# A nanobody interface on a PemK/MazF family toxin

The binder covers a largely hydrophobic surface, formed by two helical segments and neighbouring strands and loops, on a type II toxin-antitoxin PemK/MazF family toxin from a Planctomycetota bacterium. All structures and binding effects described here are computed, and none is measured.

Target sequence: MSFMPGDIVLISHAPYTNRLSAKARPCLVISGFQFNENGPDLFLAPISSVIRYGDTKQVVIESSDASFADTGLRVRSAIKCGAIFAYSKSQVCRKLGLVQSQILEQVTNKVIDILTTD

Starting nanobody (VHH): EVQLVESGGGVVQPGGSLRLSCAASGSIFFPIFMAWYRQAPGKQRELVALIIFFVDGKSADSVKGRFTISRVNAKDTVYLQMNSLRPEDTALYYCYMVDIMGGGLSRYWGQGTLVTVSS

Computed backbone of the complex, before any changes:
Amino acid sequence: MSFMPGDIVLISHAPYTNRLSAKARPCLVISGFQFNENGPDLFLAPISSVIRYGDTKQVVIESSDASFADTGLRVRSAIKCGAIFAYSKSQVCRKLGLVQSQILEQVTNKVIDILTTD
Amino acid sequence: EVQLVESGGGVVQPGGSLRLSCAASGSIFFPIFMAWYRQAPGKQRELVALIIFFVDGKSADSVKGRFTISRVNAKDTVYLQMNSLRPEDTALYYCYMVDIMGGGLSRYWGQGTLVTVSS
Repeated sequence: MSFMPGDIVLISHAPYTNRLSAKARPCLVISGFQFNENGPDLFLAPISSVIRYGDTKQVVIESSDASFADTGLRVRSAIKCGAIFAYSKSQVCRKLGLVQSQILEQVTNKVIDILTTD
Repeated sequence: EVQLVESGGGVVQPGGSLRLSCAASGSIFFPIFMAWYRQAPGKQRELVALIIFFVDGKSADSVKGRFTISRVNAKDTVYLQMNSLRPEDTALYYCYMVDIMGGGLSRYWGQGTLVTVSS
């Protein structure tokens, strides 16, 4: 299975939760194509329907956006840019959809800000 | 303990070129962010170029087209190729790296390598 930055994937063993779940969780692939192809891991950002008002470390995916249908998400969601993590490609359940390049650019800029301001 | 060691600085005439190297040693897991910063006397430290998510490098507008950041395959080594150098590029150049392990981030700075551009 090939992975591109901007893909939304489902994983069953999310490291950002503290319990096992049968329910797969959506995540955004943020790592570049060469990294994804040449090694066993991806870098992911969690996607959640819990949207914290005023949180500067998230990028919201509006359900009203024309590109929302391409994501495969069911409801308005947020990409949690402050909680990025490495994950094994072999543990990905499936691809769900993708985001538009504008969203991926916003996420990348948020992560750059997080990594450069402390 | 991770250590970053810069090298390749020196004195060069305007229009010349230099290649800076940043070698990382120690236990590196996933260097998700690698960057070069510079600080001229009396000025604030500024970002010059970066690599994030193991994607192609990006350079700041002030050096775009002249400076290129790159990394070598499986090595934890980052380069800054500096071409068409100008006197205003004179600064102490620092390597910066963010490594990610589990849920934690570790940030590392080098000691810096001096670049002097003078006629």

Numbering is sequential along each chain and follows no antibody scheme. All mutations are in the binder. Each mutant is made from, and compared with, the parent sequence, meaning the best design up to that point.

## The hydrophobic face

F30Y/L50Y/V98G is predicted to be harmful. In CDR1, Tyr30 gains a hydrogen bond to target Asp41 but loses the packing of Phe30 on target Phe35 and Ala86. Tyr50 in CDR2 still rests on target Ile112, while Gly98 in CDR3, lacking a side chain, all but releases target Leu115. The new hydrogen bond apparently cannot offset the other changes.

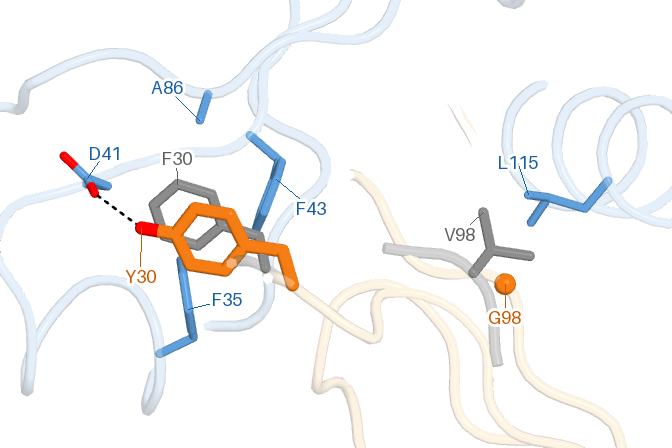
F30Y and V98G near target Phe35, Asp41, Phe43 and Leu115, with old side chains gray, new ones orange and target residues blue. These views use one predicted model apiece and draw its polar contacts as dashes; the text goes by what most predictions agree on, which may be fewer bonds.

With I52R/Y96L, predicted binding is much weaker, and the complex cannot be modelled reliably. Binder Ile52 normally lies against target Val111 and Ile112, an unpromising place for a charge. Leucine at 96 also lacks the hydroxyl that lets tyrosine bond to the backbone of target Leu115.

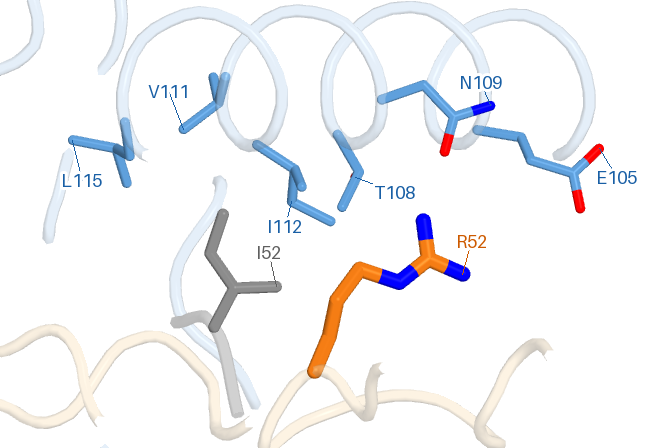
I52R with target Thr108, Val111, Ile112 and Leu115.

I32T/F53D/R107Q is predicted to be very harmful and leaves the binder's placement uncertain. In the parent sequence, Ile32 contacts target Phe43, and Arg107 bonds to the backbone of target Ile114. Binder Phe53 sits against target Ile30, Thr108 and Val111, with a main-chain hydrogen bond to target Gly32. Burying aspartate in that nonpolar setting is probably costly.

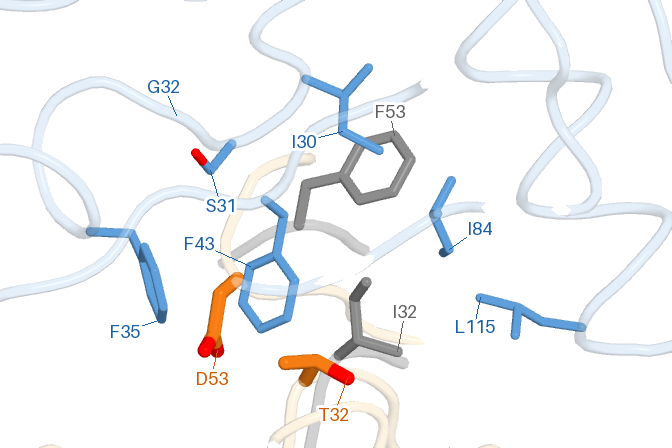
F53D and I32T with target Ile30, Gly32, Phe43 and Leu115.

F33L/L50F/F54Y/L105G gives far weaker predicted binding, with no dependable binding mode. Binder residues 33, 50 and 105 ordinarily cover the target helix at Ile112, Leu115 and Thr116, and binder Phe54 meets target Phe35 and Phe43. The responsible mutation cannot be identified.

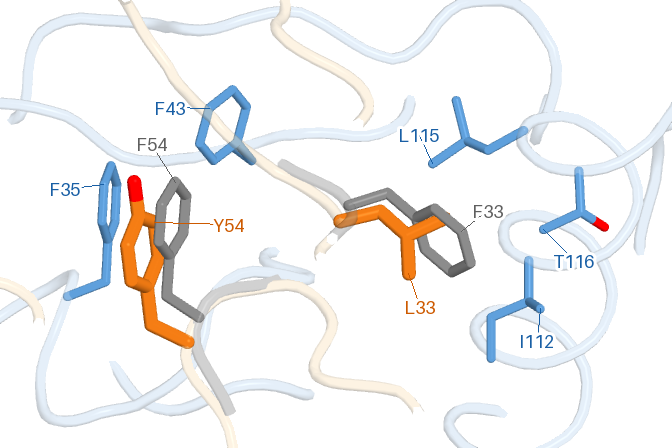
F33L and F54Y with target Phe35, Phe43, Ile112 and Leu115.

## CDR2 and the polar rim

V55D/K58R is predicted to be helpful and becomes the parent sequence. Binder Lys58 has no persistent partner, whereas Arg58 forms a salt bridge with target Glu105, plausibly aided by its broad guanidinium group. Asp55 settles against target Gly32, which valine only grazes, and binder Ile52 loses target Val111. Either mutation could account for the gain.

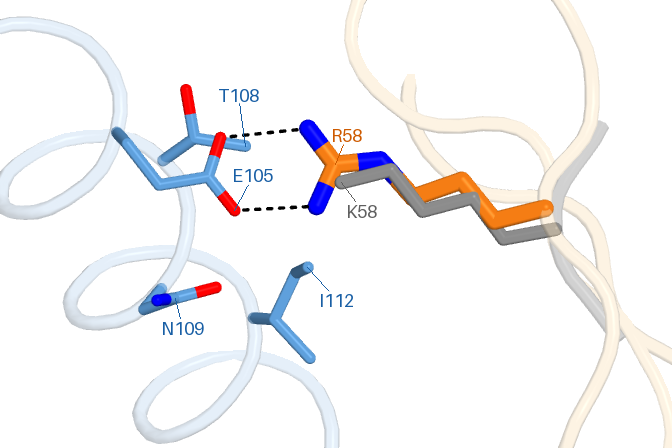
K58R with target Glu105, Asn109 and Ile112.

## Around target Phe35 and Phe43

Predicted binding is much weaker for F30R/L50A/F54W/V98P. Arg30 and Ala50 scarcely reach the target, although Pro98 retains target Leu115. Trp54 spreads across target Ile30, Ser31 and Gly32 and bonds to the Ile30 backbone. The binder shifts, and its Phe53 loses target Ile30, Thr108 and the Gly32 hydrogen bond, suggesting that the larger ring displaces its neighbour.

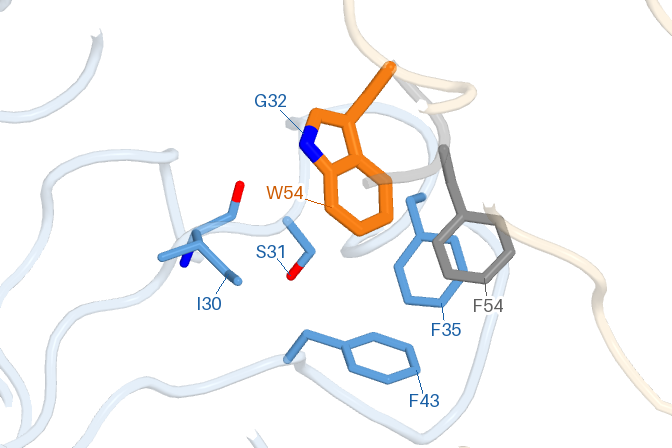
F54W with target Ile30, Ser31, Gly32, Phe35 and Phe43.

F30R/F53M/R58Y/V98T is predicted to be strongly harmful and yields no trustworthy complex. Tyr58 cannot form the salt bridge to target Glu105, and flexible Met53 may fill the ring's site poorly. Arg30 and Thr98 also put polar groups where nonpolar side chains meet target Phe43 and Leu115.

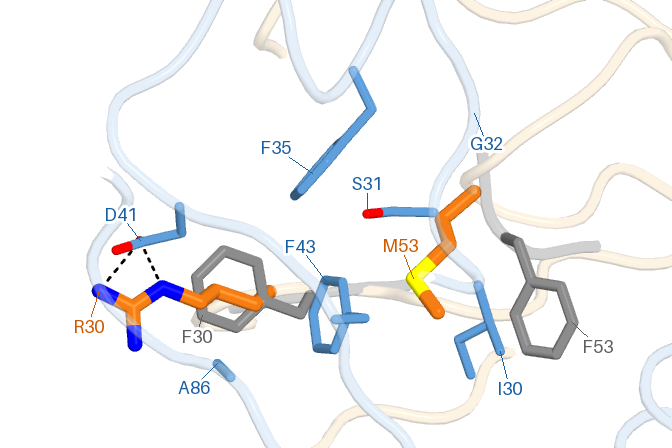
F53M and F30R with target Ile30, Gly32, Phe35 and Phe43.

F33I/F54E/I100V leaves predicted binding far weaker. Binder Ile33 keeps only target Leu115, Glu54 keeps only target Phe35, and the shorter Val100 loses target Ile84. Binder Phe53 gains target Ser31 and Phe43 but gives up Thr108 and the Gly32 hydrogen bond. That rearrangement, or the charge beside an aromatic patch, may contribute.

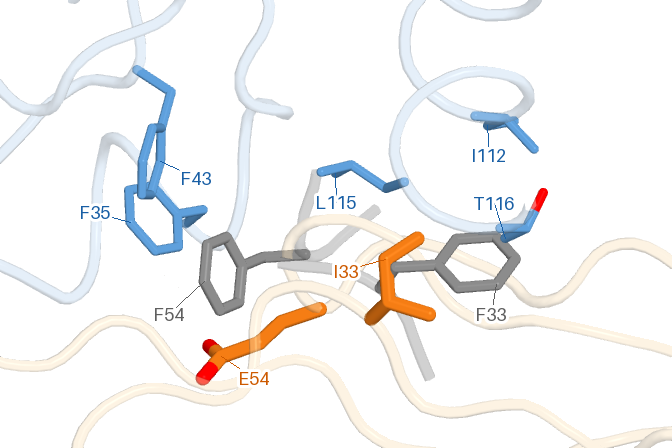
F33I and F54E with target Phe35, Phe43, Ile112 and Leu115.

For F30G/F33L/F54G, predicted binding is stronger, and all three mutations are carried forward. The glycines nearly abandon target Phe35 and Phe43, and Leu33 holds only target Leu115. However, binder Ile32 now reaches target Ile84, binder Phe53 adds target Ser31, and binder Asp55 bonds to the backbone of target Phe33. Removing bulk may let the loops seat better. The three rings appear dispensable in this combination.

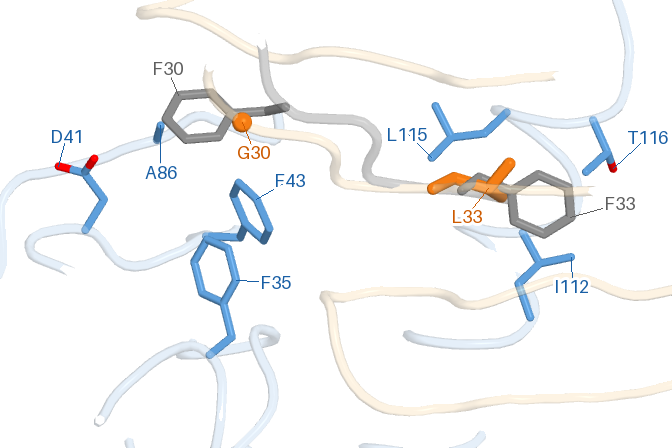
F33L and F30G with target Phe35, Phe43, Ile112 and Leu115.

## The 108–116 helix and the opposing loop

I52V/F53Y/R107N is predicted to be very harmful. Val52 still contacts target Ile112, but Tyr53 loses target Thr108, Val111 and the Gly32 hydrogen bond, perhaps because the site cannot accommodate a hydroxyl. The shorter Asn107 drops the arginine's bonds to the backbone of target Ile114 and Leu115, at the end of the helix.

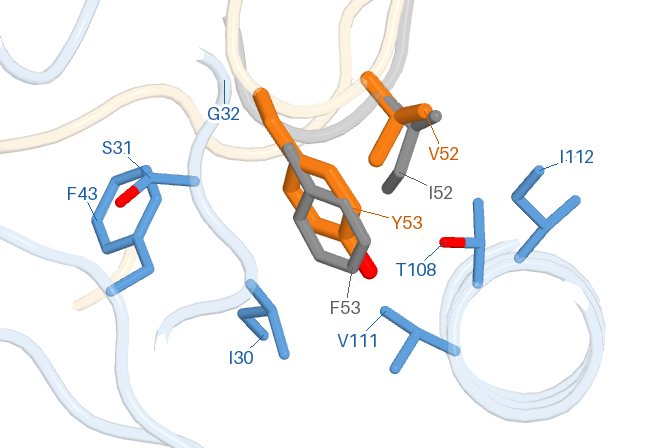
F53Y and I52V with target Gly32, Thr108, Val111 and Ile112.

L33M/Y96R/L105R makes predicted binding much weaker. Met33 adds target Thr116, Arg96 keeps the bond to the target Leu115 backbone, and Arg105 remains peripheral. Binder Arg96 and Arg107 both form salt bridges with target Asp118. Elsewhere, binder Ile32 loses target Ile84, and binder Asp55 loses target Gly32 and its Phe33 backbone bond. Charge pairs at the target's terminus seem to be poor compensation.

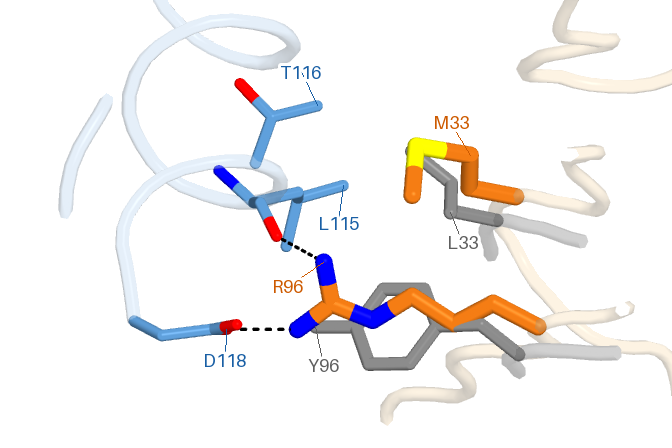
L33M and Y96R with target Leu115, Thr116 and Asp118.

A large predicted harm follows I32H/G102A. Binder Ile32 bridges target Phe43, Ile84 and Leu115, whereas the more polar histidine keeps only Phe43. Ala102 loses a marginal contact with target Phe85. Binder Phe53 also slips from target Thr108, and binder Asp55 from target Gly32 and Phe33, so the disturbance appears to reach CDR2.

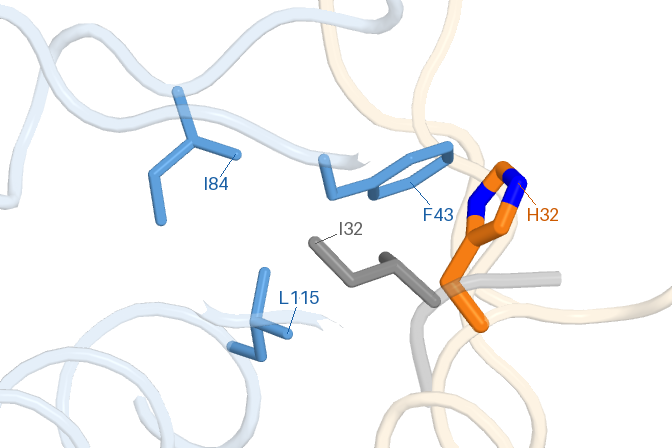
I32H with target Phe43, Ile84 and Leu115.

Predicted binding is far weaker with I32L/F53P. Leu32 is equally nonpolar but branches differently and misses target Ile84. Pro53 preserves the bond to target Gly32, yet contacts target Phe35 and Phe43 in place of the ring's partners. Binder Asp55 loses backbone bonds to target Phe33 and Gln34. The Gly32 bond alone is apparently insufficient.

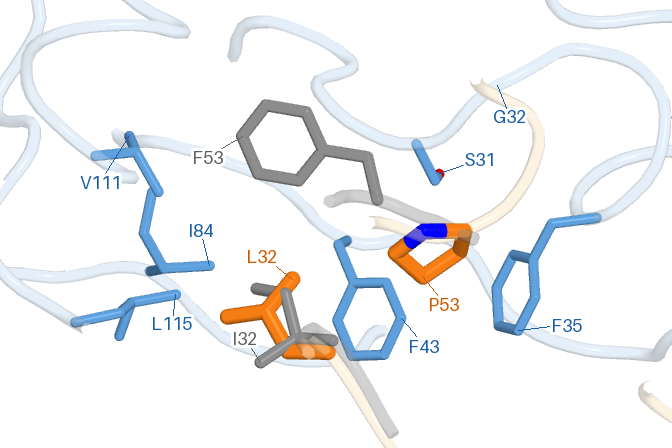
F53P and I32L with target Gly32, Phe43, Ile84 and Val111.

I52H/F53Q is predicted to be severely harmful, and no credible arrangement emerges. Both mutations place polar groups where the parent sequence covers target Ile30, Val111 and Ile112, probably shedding water without finding hydrogen-bond partners.

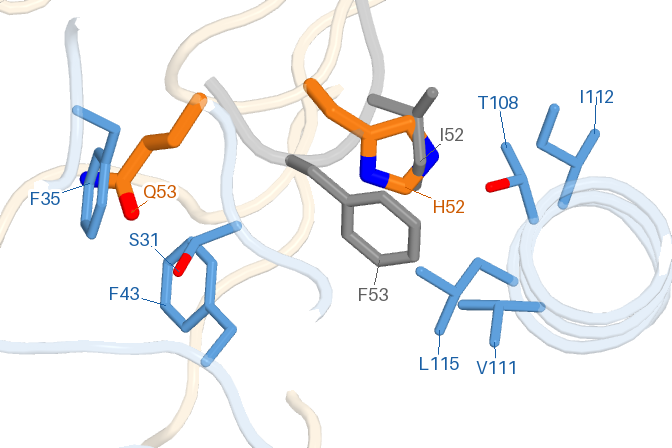
F53Q and I52H, overlaid on the parent's pose, with target Thr108, Val111 and Ile112.

F29I/L50H/D55S shows much weaker predicted binding. Binder position 29 stays off the interface, and His50 still meets target Ile112. Ser55 loses all the aspartate's contacts, including hydrogen bonds to the backbone of target Phe33, Gln34 and Phe35. A carboxylate suits the exposed amides at the start of a helix, making this loss a likely contributor.

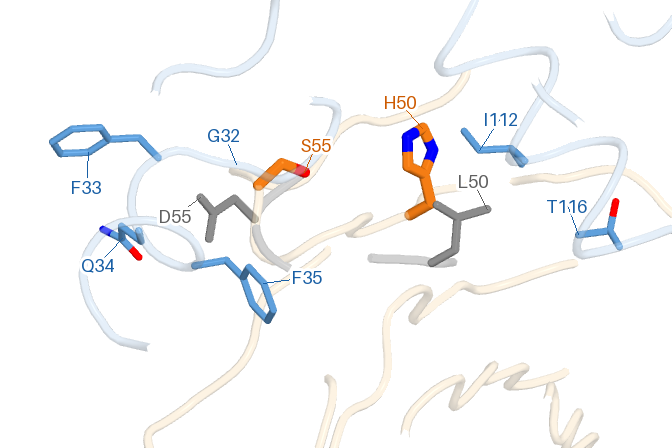
D55S and L50H with target Phe33, Gln34, Phe35 and Ile112.

I52L/G103Y is predicted to be harmful. Tyr103 gains target Pro15, but Leu52 leaves target Ile112 and only brushes Thr108 and Leu115. Binder Phe53 loses target Thr108, Val111 and the Gly32 hydrogen bond, hinting that the shape of residue 52 helps position it.

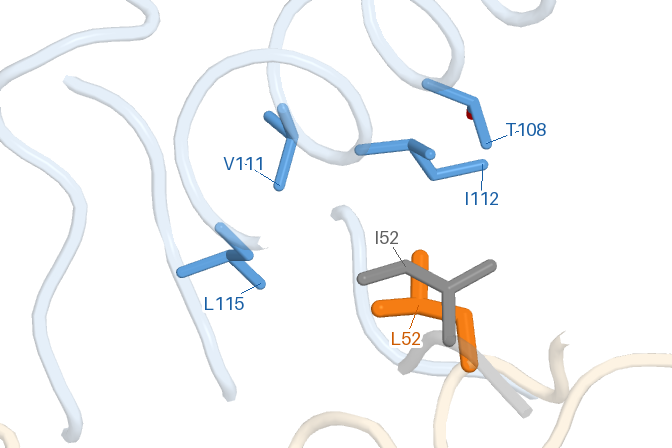
I52L with target Thr108, Val111, Ile112 and Leu115.

## CDR3 and neighbouring contacts

I100L/M101R/G103A/G104R is predicted to be helpful and becomes the parent sequence. Like the isoleucine, Leu100 contacts target Phe43, Ile84 and Phe85. Ala103 lightly touches the latter two, and neither arginine finds a lasting partner. Binder Leu105 regains target Leu115, binder Ile32 loses target Ile84, and binder Asp56 no longer lies near the like charge of target Glu105. These contacts do not clearly explain the gain, though replacing two glycines may stiffen the loop.

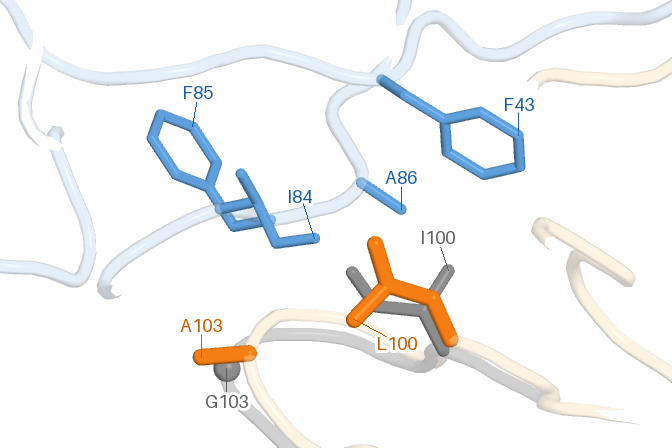
I100L and G103A with target Phe43, Ile84, Phe85 and Ala86.

With L33P/L50Q/F53G/G102D, predicted binding is far weaker and the binding mode is unresolved. Gly53 removes the ring from target Ile30 and Val111, Gln50 brings an amide to target Ile112, and Pro33 constrains the backbone near target Leu115. Asp102 may disturb the main-chain hydrogen bond between binder Gly102 and target Ala86.

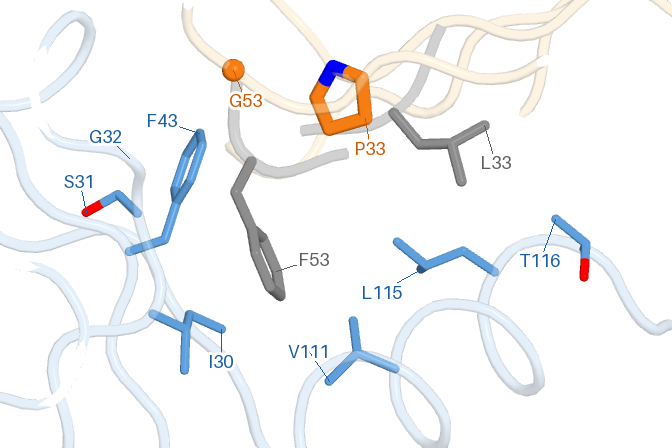
F53G and L33P, overlaid on the parent's pose, with target Ile30, Val111 and Leu115.

## What the target favors

The best design combines V55D/K58R, F30G/F33L/F54G and I100L/M101R/G103A/G104R. Its predicted binding is much stronger than that of the starting nanobody, and its interface is modelled with confidence.

Final sequence: EVQLVESGGGVVQPGGSLRLSCAASGSIFGPILMAWYRQAPGKQRELVALIIFGDDGRSADSVKGRFTISRVNAKDTVYLQMNSLRPEDTALYYCYMVDLRGARLSRYWGQGTLVTVSS

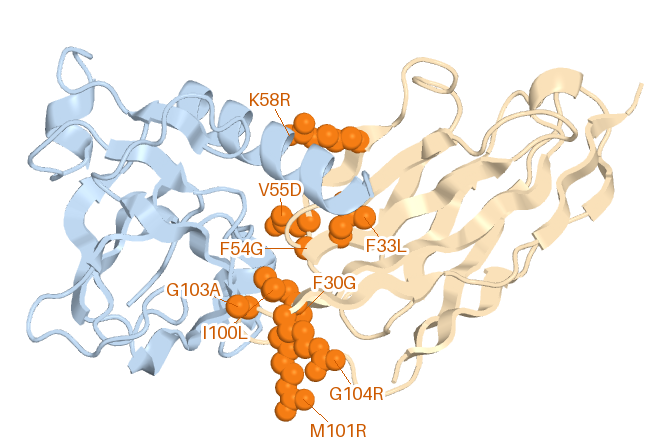
The final complex, with the target pale blue, the binder pale orange and side chains that differ from the start shown as orange spheres.

Because mutations are always combined, preferences at single positions remain inferences. The predictions favor phenylalanine at binder position 53, against target Ile30, Thr108 and Val111, with its backbone bonded to target Gly32. Around it they favor aliphatic side chains: binder Leu50 and Ile52 on target Ile112, binder Ile32 and Leu100 on target Phe43, and binder Leu33, Val98 and Leu105 on target Leu115.

Polar groups are favored at the rim. Binder Asp55 bonds to the backbone of target Phe33 and Gln34, and binder Arg58 engages target Glu105 and Asn109. Binder Tyr96 and Arg107 bond to the backbone at the end of the target's last helix, while binder Gly102 pairs with target Ala86.

The predictions argue against polar or reshaped side chains at binder positions 32, 52 and 53, and against trading backbone hydrogen bonds for peripheral salt bridges. Extra bulk is not required at binder positions 30 and 54, where the best design has glycine.